# Substitutions in a minibinder against Vibrio flavodoxin

Target, Vibrio flavodoxin (possibly a single domain): MNHPLPSVIDDKNQWLLDQVNVEFPTKESLIGRDLYQTALTEKQYKMWSGDTSLAPVVDELYLVDFHRLTIMFSILQAKQWPAEQDQAHLIEFFTQIILSDAHQLYVGFHGNTPVTAAIVTDKDESVLISDIVIPPTDNAQFKSSFCQQILTLKENVNLDNLWVEV

Starting minibinder, 68 residues: MKKELEKEFRKAFSQLLKPAAKDKISSEMFDIIEEFLEVYYSFRTSTGDPDELWERAEELFEEFKKLQ

A model of the two together, with the target as the first chain:
Amino acid sequence: MNHPLPSVIDDKNQWLLDQVNVEFPTKESLIGRDLYQTALTEKQYKMWSGDTSLAPVVDELYLVDFHRLTIMFSILQAKQWPAEQDQAHLIEFFTQIILSDAHQLYVGFHGNTPVTAAIVTDKDESVLISDIVIPPTDNAQFKSSFCQQILTLKENVNLDNLWVEV
Amino acid sequence: MKKELEKEFRKAFSQLLKPAAKDKISSEMFDIIEEFLEVYYSFRTSTGDPDELWERAEELFEEFKKLQ
Repeated sequence: MNHPLPSVIDDKNQWLLDQVNVEFPTKESLIGRDLYQTALTEKQYKMWSGDTSLAPVVDELYLVDFHRLTIMFSILQAKQWPAEQDQAHLIEFFTQIILSDAHQLYVGFHGNTPVTAAIVTDKDESVLISDIVIPPTDNAQFKSSFCQQILTLKENVNLDNLWVEV
Repeated sequence: MKKELEKEFRKAFSQLLKPAAKDKISSEMFDIIEEFLEVYYSFRTSTGDPDELWERAEELFEEFKKLQ
């Protein structure tokens, strides 16, 4: 199915890139922003068509509302870049996020270990699940199951216009 | 005045975050980074007195240095 990409993608990207658009940003956070921005050119998206009966794949799933979880979220995201110096810059970038109701951050756990992360943007009748981090897995349904766990936690999600980053 | 404090907050937080990409962050260091982020977040969202927030941030930064 070849649908035009929804504006919620641009909304999320602009919101996140703007978190370091301040008078005195650190060089590290700006390098992290540029690394993130470069990676955006390779991202692909598809409409949600998954089965809502998938079994859960993480033990605990939290909406990020404490700063410990923000730090864990940032580390999980940064690990997507293989170089340790890039990871440090991206941690500085992601920790600049000011939480908002329109852009909800999630972290999933196996026991005491954070292993999954995502951003959910809900705006203008469109929903986007993006910036999805999962552990290495042989389970082809892991990402879909993680997304389903997020959807179970949220209320009033418009499933007819839900997009997922591939 | 608030602009100068924001610059100092950002410089200090950047120093605290440098070990975060490494395996050698103790739980005590993580707790300090977490509290610093809470104070810095309050500063960025204008929740509280900026001078009091910076005073607490300086205390946390000095505590962090003692752990290194």

The site spans target helix residues, including Glu28, His67, Arg68, Ile71, Ile75, Ile91, Glu92, Thr95 and Gln96, and the loops at 22–26 and 97–99. The binder meets it with two helices. All structures and binding effects here are computed predictions, not measurements.

Each variant is made from the best design so far, the incumbent, and compared with it. Substitutions always refer to the binder.

## Leu17Lys, Ile33Trp and Arg44Thr

Leu17, in helix 1, rests against target Ile91, Glu92 and Thr95. In helix 2, Ile33 touches target Ile71, while Arg44 contacts target Gln96 and Ile98 and hydrogen-bonds to the Gln96 backbone. Is this variant a gain or a loss for binding?

A large predicted loss, with no reliable placement on the target. The starting design stays, and the blame cannot be assigned from this variant alone.

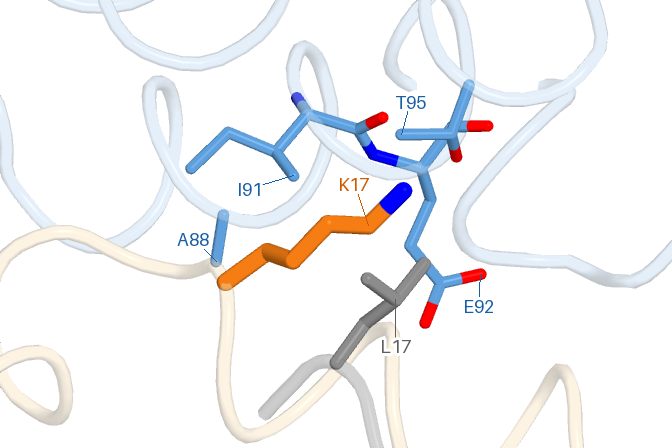
Leu17Lys, laid onto the earlier design's pose, with the old side chain gray, the new one orange, and target Ala88, Ile91, Glu92 and Thr95 blue. The close-ups each come from a single predicted structure, whose polar contacts are dashed; the description keeps to bonds found in a majority of the models.

## Leu17Lys

Does replacing only Leu17, beside target Ile91, Glu92 and Thr95, make the binder stickier?

No, it is predicted to be far less sticky, and its position is again uncertain. Despite the nearby target glutamate, a charge probably fits poorly where a hydrophobic side chain was sheltered.

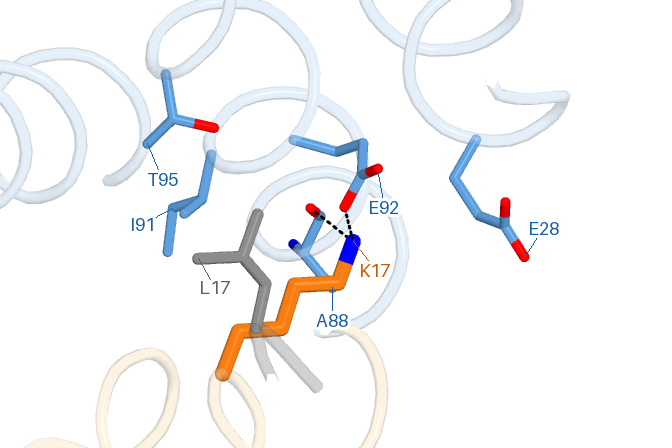
Leu17Lys near target Glu28, Ala88, Ile91, Glu92 and Thr95.

## Met1Asn

Met1, at the binder's N-terminus, has no lasting contact with the target. Is this variant an upgrade or a downgrade?

A predicted upgrade, and it becomes the incumbent. Asn1 makes no lasting contact either, and binder Tyr41 loses its hydrogen bond to the target Leu99 backbone, so the contacts do not explain the gain.

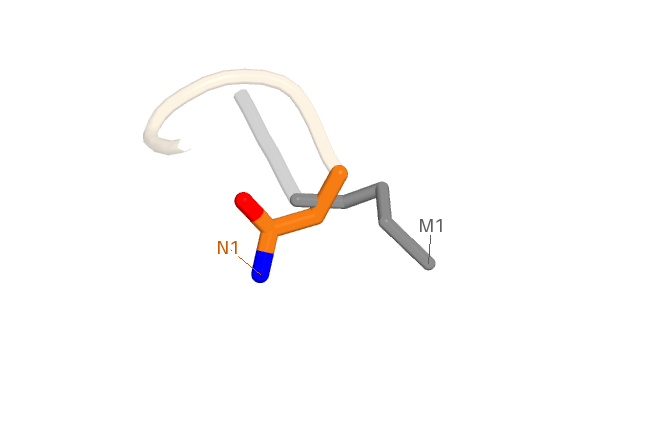
Met1Asn, with no target residue close enough to draw.

## Phe13His

Phe13, in helix 1, leans on target Thr95. What would you expect histidine to do to binding strength?

The prediction is weaker binding, so the incumbent stays. His13 touches target Glu92 and hydrogen-bonds to Thr95, but binder Leu17 loses target Glu92 and binder Leu37 loses target Thr70. In this setting, the new bond may not repay the looser packing.

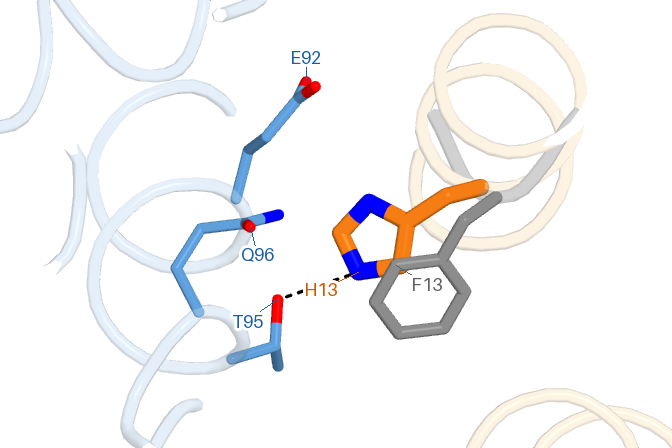
Phe13His beside target Glu92, Thr95 and Gln96.

## Tyr41Glu

Tyr41, in helix 2, lies against target His67 and Ile98. Would you call this variant a gain or a loss?

A predicted loss, and it is set aside. Glu41 touches and hydrogen-bonds to target His67 but gives up Ile98, and binder Leu37 loses target Thr70. A broad ring probably covers this partly hydrophobic surface better than a carboxylate.

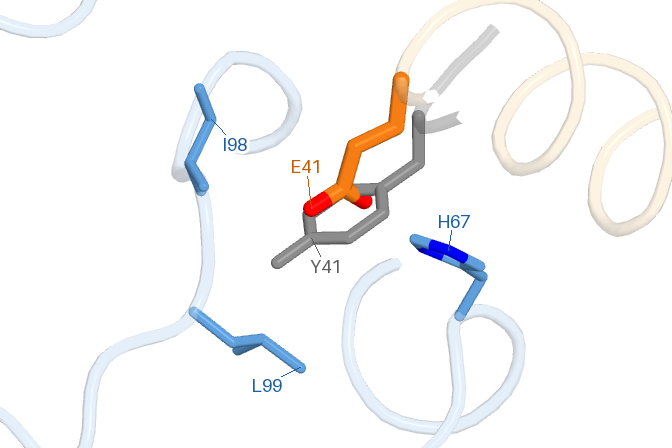
Tyr41Glu with target His67, Ile98 and Leu99.

## Arg10Glu, Leu17Val and Ala20Tyr

All three lie in helix 1. Arg10 touches target Val22 and Phe24 and hydrogen-bonds to Gln96. Leu17 meets target Ile91, Glu92 and Thr95, and Ala20 grazes target Ile75 and Ile91. Does this combination make the binder stickier?

No, far less sticky by prediction, with no dependable binding position. Charge reversal at 10 or crowding at 20 could be responsible, but no substitution is isolated.

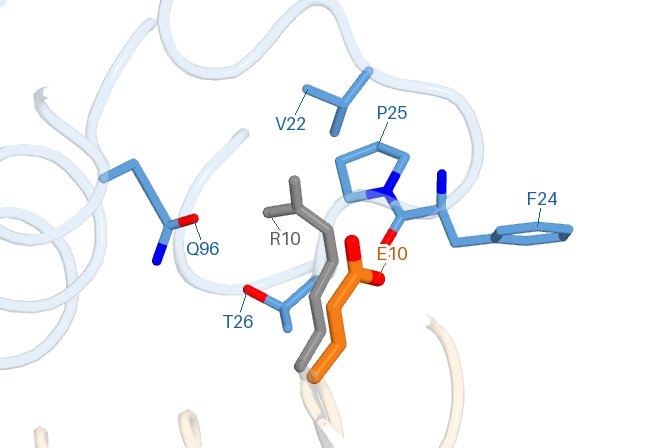
Arg10Glu, laid onto the earlier design's pose, near target Val22, Phe24, Pro25, Thr26 and Gln96.

## Lys22Arg, Ile33Tyr and Leu37Val

Lys22, at the end of helix 1, brushes target Glu84. In helix 2, Ile33 touches target Ile71, and Leu37 touches target His67, Thr70 and Ile71. Is this an upgrade or a downgrade?

A steep predicted downgrade, leaving the incumbent in place. Arg22 and Tyr33 keep the old partners, while the shorter Val37 loses target Thr70. That modest change hardly explains so large a drop.

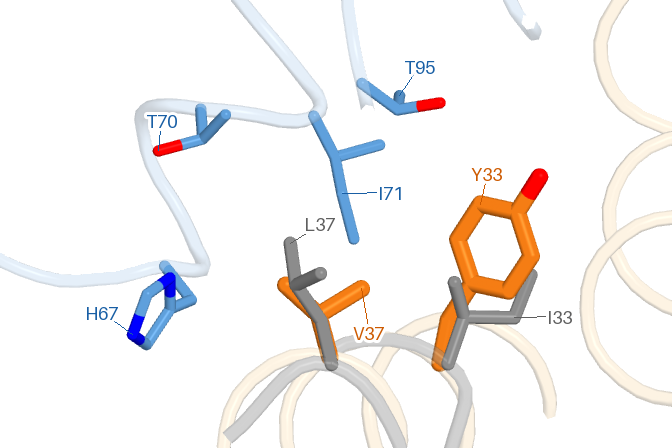
Leu37Val and Ile33Tyr with target His67, Thr70, Ile71 and Thr95.

## Ser14Asp

Ser14, in helix 1, hydrogen-bonds to target Glu92. What, if anything, should aspartate do to binding?

It is expected to weaken binding greatly, and the variant cannot be placed with confidence. Serine can donate a hydrogen bond to a carboxylate, whereas aspartate probably repels target Glu92 and nearby Glu28.

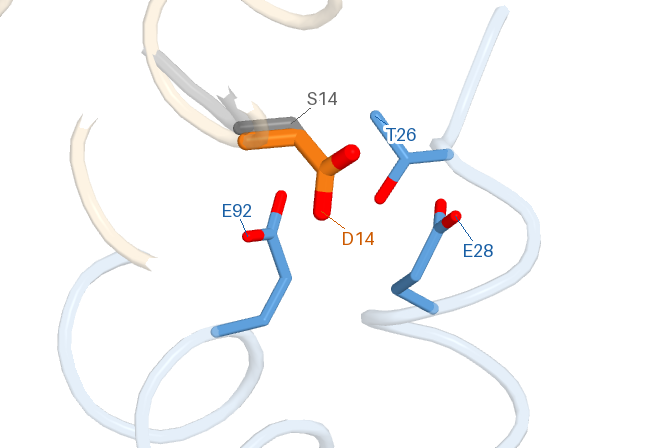
Ser14Asp near target Thr26, Glu28 and Glu92.

## Ala21Tyr, Asp23Gln and Tyr40Leu

Ala21, in helix 1, sits against target Gln87 and Ala88. Asp23, in the connecting loop, forms a salt bridge with target Lys79. Tyr40, in helix 2, just reaches target Gln96. In your view, is this a gain or a loss?

A large predicted loss, so none is kept. Tyr21 contacts target Ala88 and Ile91, while Gln23 and Leu40 hold no steady contact. Binder Ser14 gains target Thr26, and binder Ile33 loses target Ile71. Added bulk may shift the binder, though the lost salt bridge or Tyr40 ring could also matter.

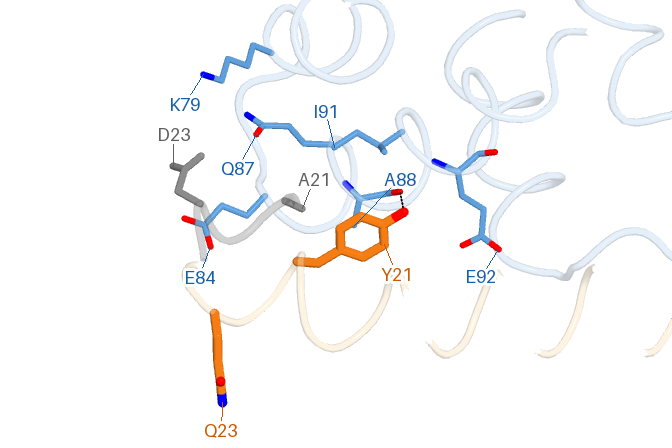
Ala21Tyr and Asp23Gln with target Lys79, Glu84, Gln87, Ala88, Ile91 and Glu92.

## Lys3Gln, Ser14Asp and Phe30Tyr

In helix 1, Lys3 forms a salt bridge with target Glu23, and Ser14 hydrogen-bonds to target Glu92. Phe30, in helix 2, nestles against target Arg68, Ile71 and Met72. Is this variant stickier?

No, it is modelled as far less sticky, with no trustworthy placement. Ser14Asp does as much alone, so little can be inferred about the other two.

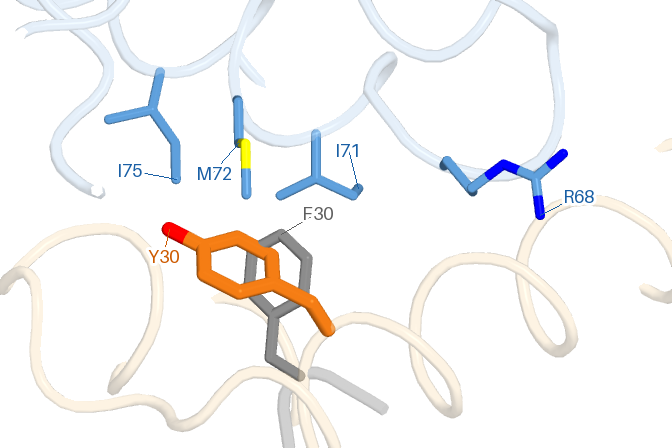
Phe30Tyr against target Arg68, Ile71, Met72 and Ile75.

## Glu34Ala

Glu34, in helix 2, lies against target His67 and Arg68. For binding, is alanine an upgrade or a downgrade?

A predicted upgrade, and it joins Met1Asn in the incumbent. Ala34 keeps only target Arg68, and binder Tyr41 regains its hydrogen bond to the target Leu99 backbone. A small, helix-favoring residue may let helix 2 seat more comfortably.

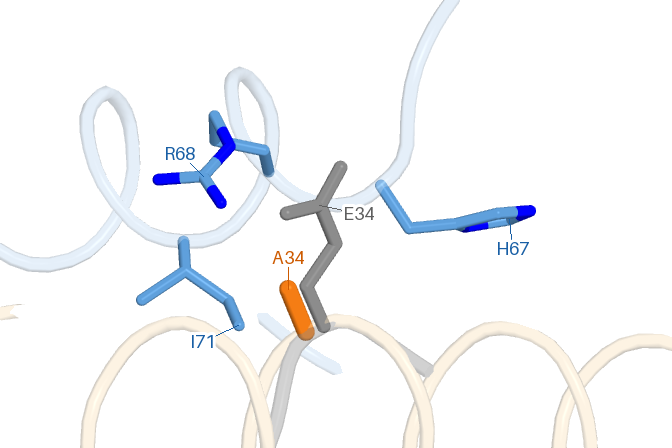
Glu34Ala beside target His67, Arg68 and Ile71.

## Tyr40Arg

Tyr40 has only a glancing contact with target Gln96. What would you expect arginine to do here?

It is predicted to weaken binding sharply, leaving the binder's position in doubt. So faint a contact does not explain this, though the ring may support the binder's own fold.

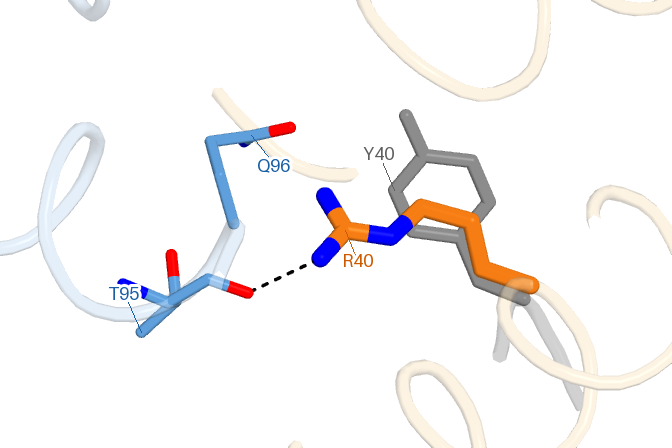
Tyr40Arg near target Thr95 and Gln96.

## Tyr41Gln

Tyr41 now both covers target His67 and Ile98 and hydrogen-bonds to the Leu99 backbone. Is glutamine a gain or a loss?

A large predicted loss, and the incumbent stands. Gln41 instead hydrogen-bonds to the backbone of target Thr95 and Ile97, and binder Arg44 gains a bond to the target Gln19 backbone. As with glutamate, new hydrogen bonds apparently cannot replace the ring's packing.

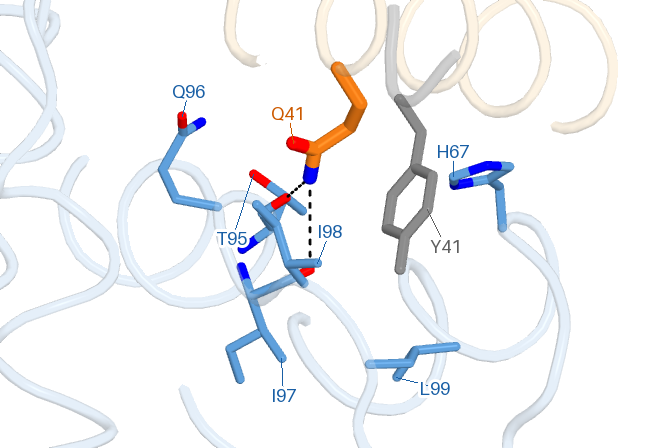
Tyr41Gln with target His67, Thr95, Gln96, Ile97, Ile98 and Leu99.

## Phe13His, Leu17Val and Asp31Ser

Phe13 touches target Thr95, and Leu17 touches target Ile91, Glu92 and Thr95. Asp31, in helix 2, forms a salt bridge with target Arg68. Do these substitutions make the binder stickier?

Yes, stickier by prediction, and all three are carried forward. His13 touches target Glu92 and Gln96 and hydrogen-bonds to Thr95. Val17 keeps only target Glu92, and Ser31 hydrogen-bonds to target Arg68. Binder Ala20 closes onto target Ile75 and Ile91, and binder Ser14 gains a bond to target Glu28. Binder Arg10 loses a bond to the target Phe24 backbone, and binder Leu37 loses target Thr70.

Smaller side chains may let helix 1 settle differently. Phe13His is unfavorable alone, so context seems to matter, and no single substitution earns the credit.

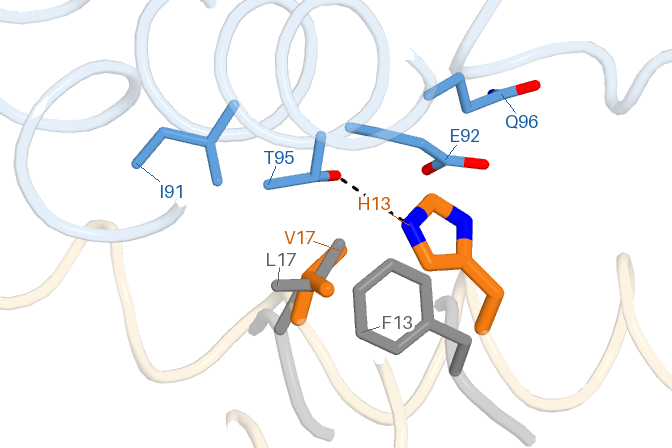
Leu17Val and Phe13His with target Ile91, Glu92, Thr95 and Gln96.

## Ser14His

Ser14 now hydrogen-bonds to both target Glu28 and Glu92. Is histidine an upgrade or a downgrade?

A steep predicted downgrade, so serine stays. His14 touches both glutamates but bonds only to Glu92. Binder Arg10 and His13 gain hydrogen bonds, yet binder Glu6 ends up near the like-charged target Glu23. The ring is probably too bulky for this spot.

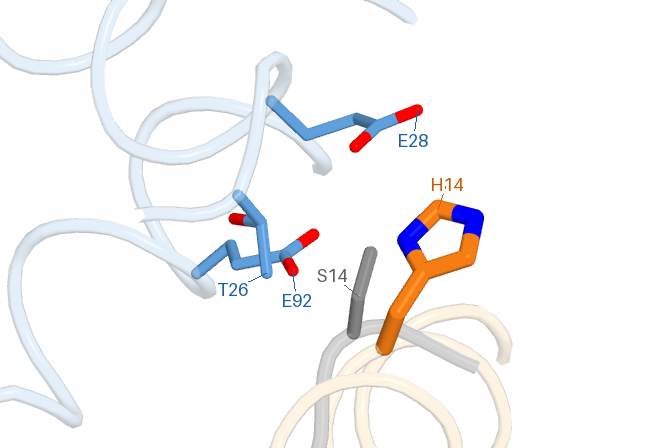
Ser14His among target Thr26, Glu28 and Glu92.

## Ala20Ile

Ala20 now rests against target Ile75 and Ile91. What would you expect isoleucine to do to binding strength?

It is predicted to strengthen binding, and the variant becomes the incumbent. Ile20 keeps both partners, and binder Lys22 settles against target Glu84, although binder Ser14 loses its bond to target Glu28. The branched hydrocarbon probably fills the space beside the target isoleucines better than a methyl group.

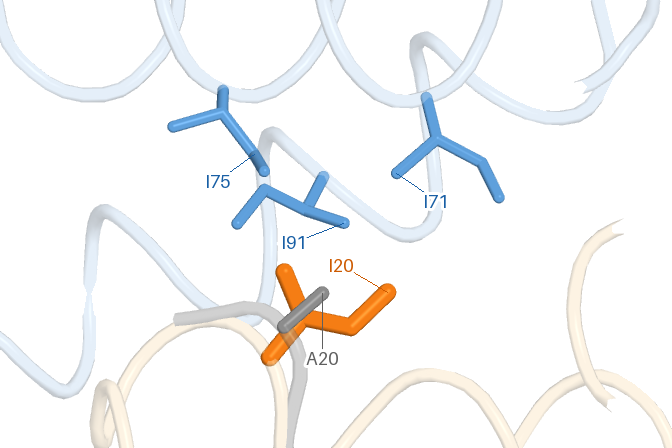
Ala20Ile against target Ile71, Ile75 and Ile91.

## The resulting design

The best design carries Met1Asn, Phe13His, Leu17Val, Ala20Ile, Asp31Ser and Glu34Ala. It is predicted to bind far better than the starting design, with a confidently modelled interface.

Final sequence: NKKELEKEFRKAHSQLVKPIAKDKISSEMFSIIAEFLEVYYSFRTSTGDPDELWERAEELFEEFKKLQ

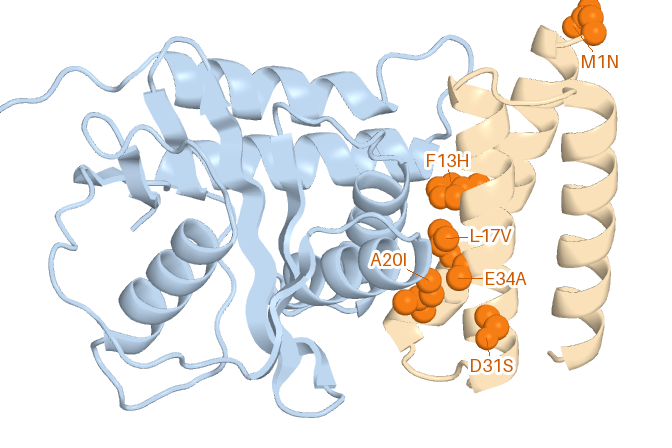
The final complex, target pale blue and binder pale orange, with side chains that differ from the start as orange spheres.

## What this target wants

The predictions favor a hydrophobic center, with binder Ile20 against target Ile75 and Ile91, and binder Phe30, Ile33 and Leu37 around target Ile71. They favor a nonpolar residue at binder position 17, a small hydrogen-bond donor at 14 facing target Glu92, and alanine over glutamate at 34. Tyrosine is preferred at 41, spanning target His67 and Ile98, and also at 40, for less evident reasons.

Around this center, binder Lys3 and Lys18 pair with target Glu23 and Glu28, and binder Arg10 and Arg44 hydrogen-bond to target Gln96, though none is varied alone. Binder His13, Val17 and Ser31 are supported only as a set.

The predictions argue against lysine at 17, an acid or a bulky ring at 14, arginine at 40, and trading the ring at 41 for a flexible polar side chain, even one that offers new hydrogen bonds.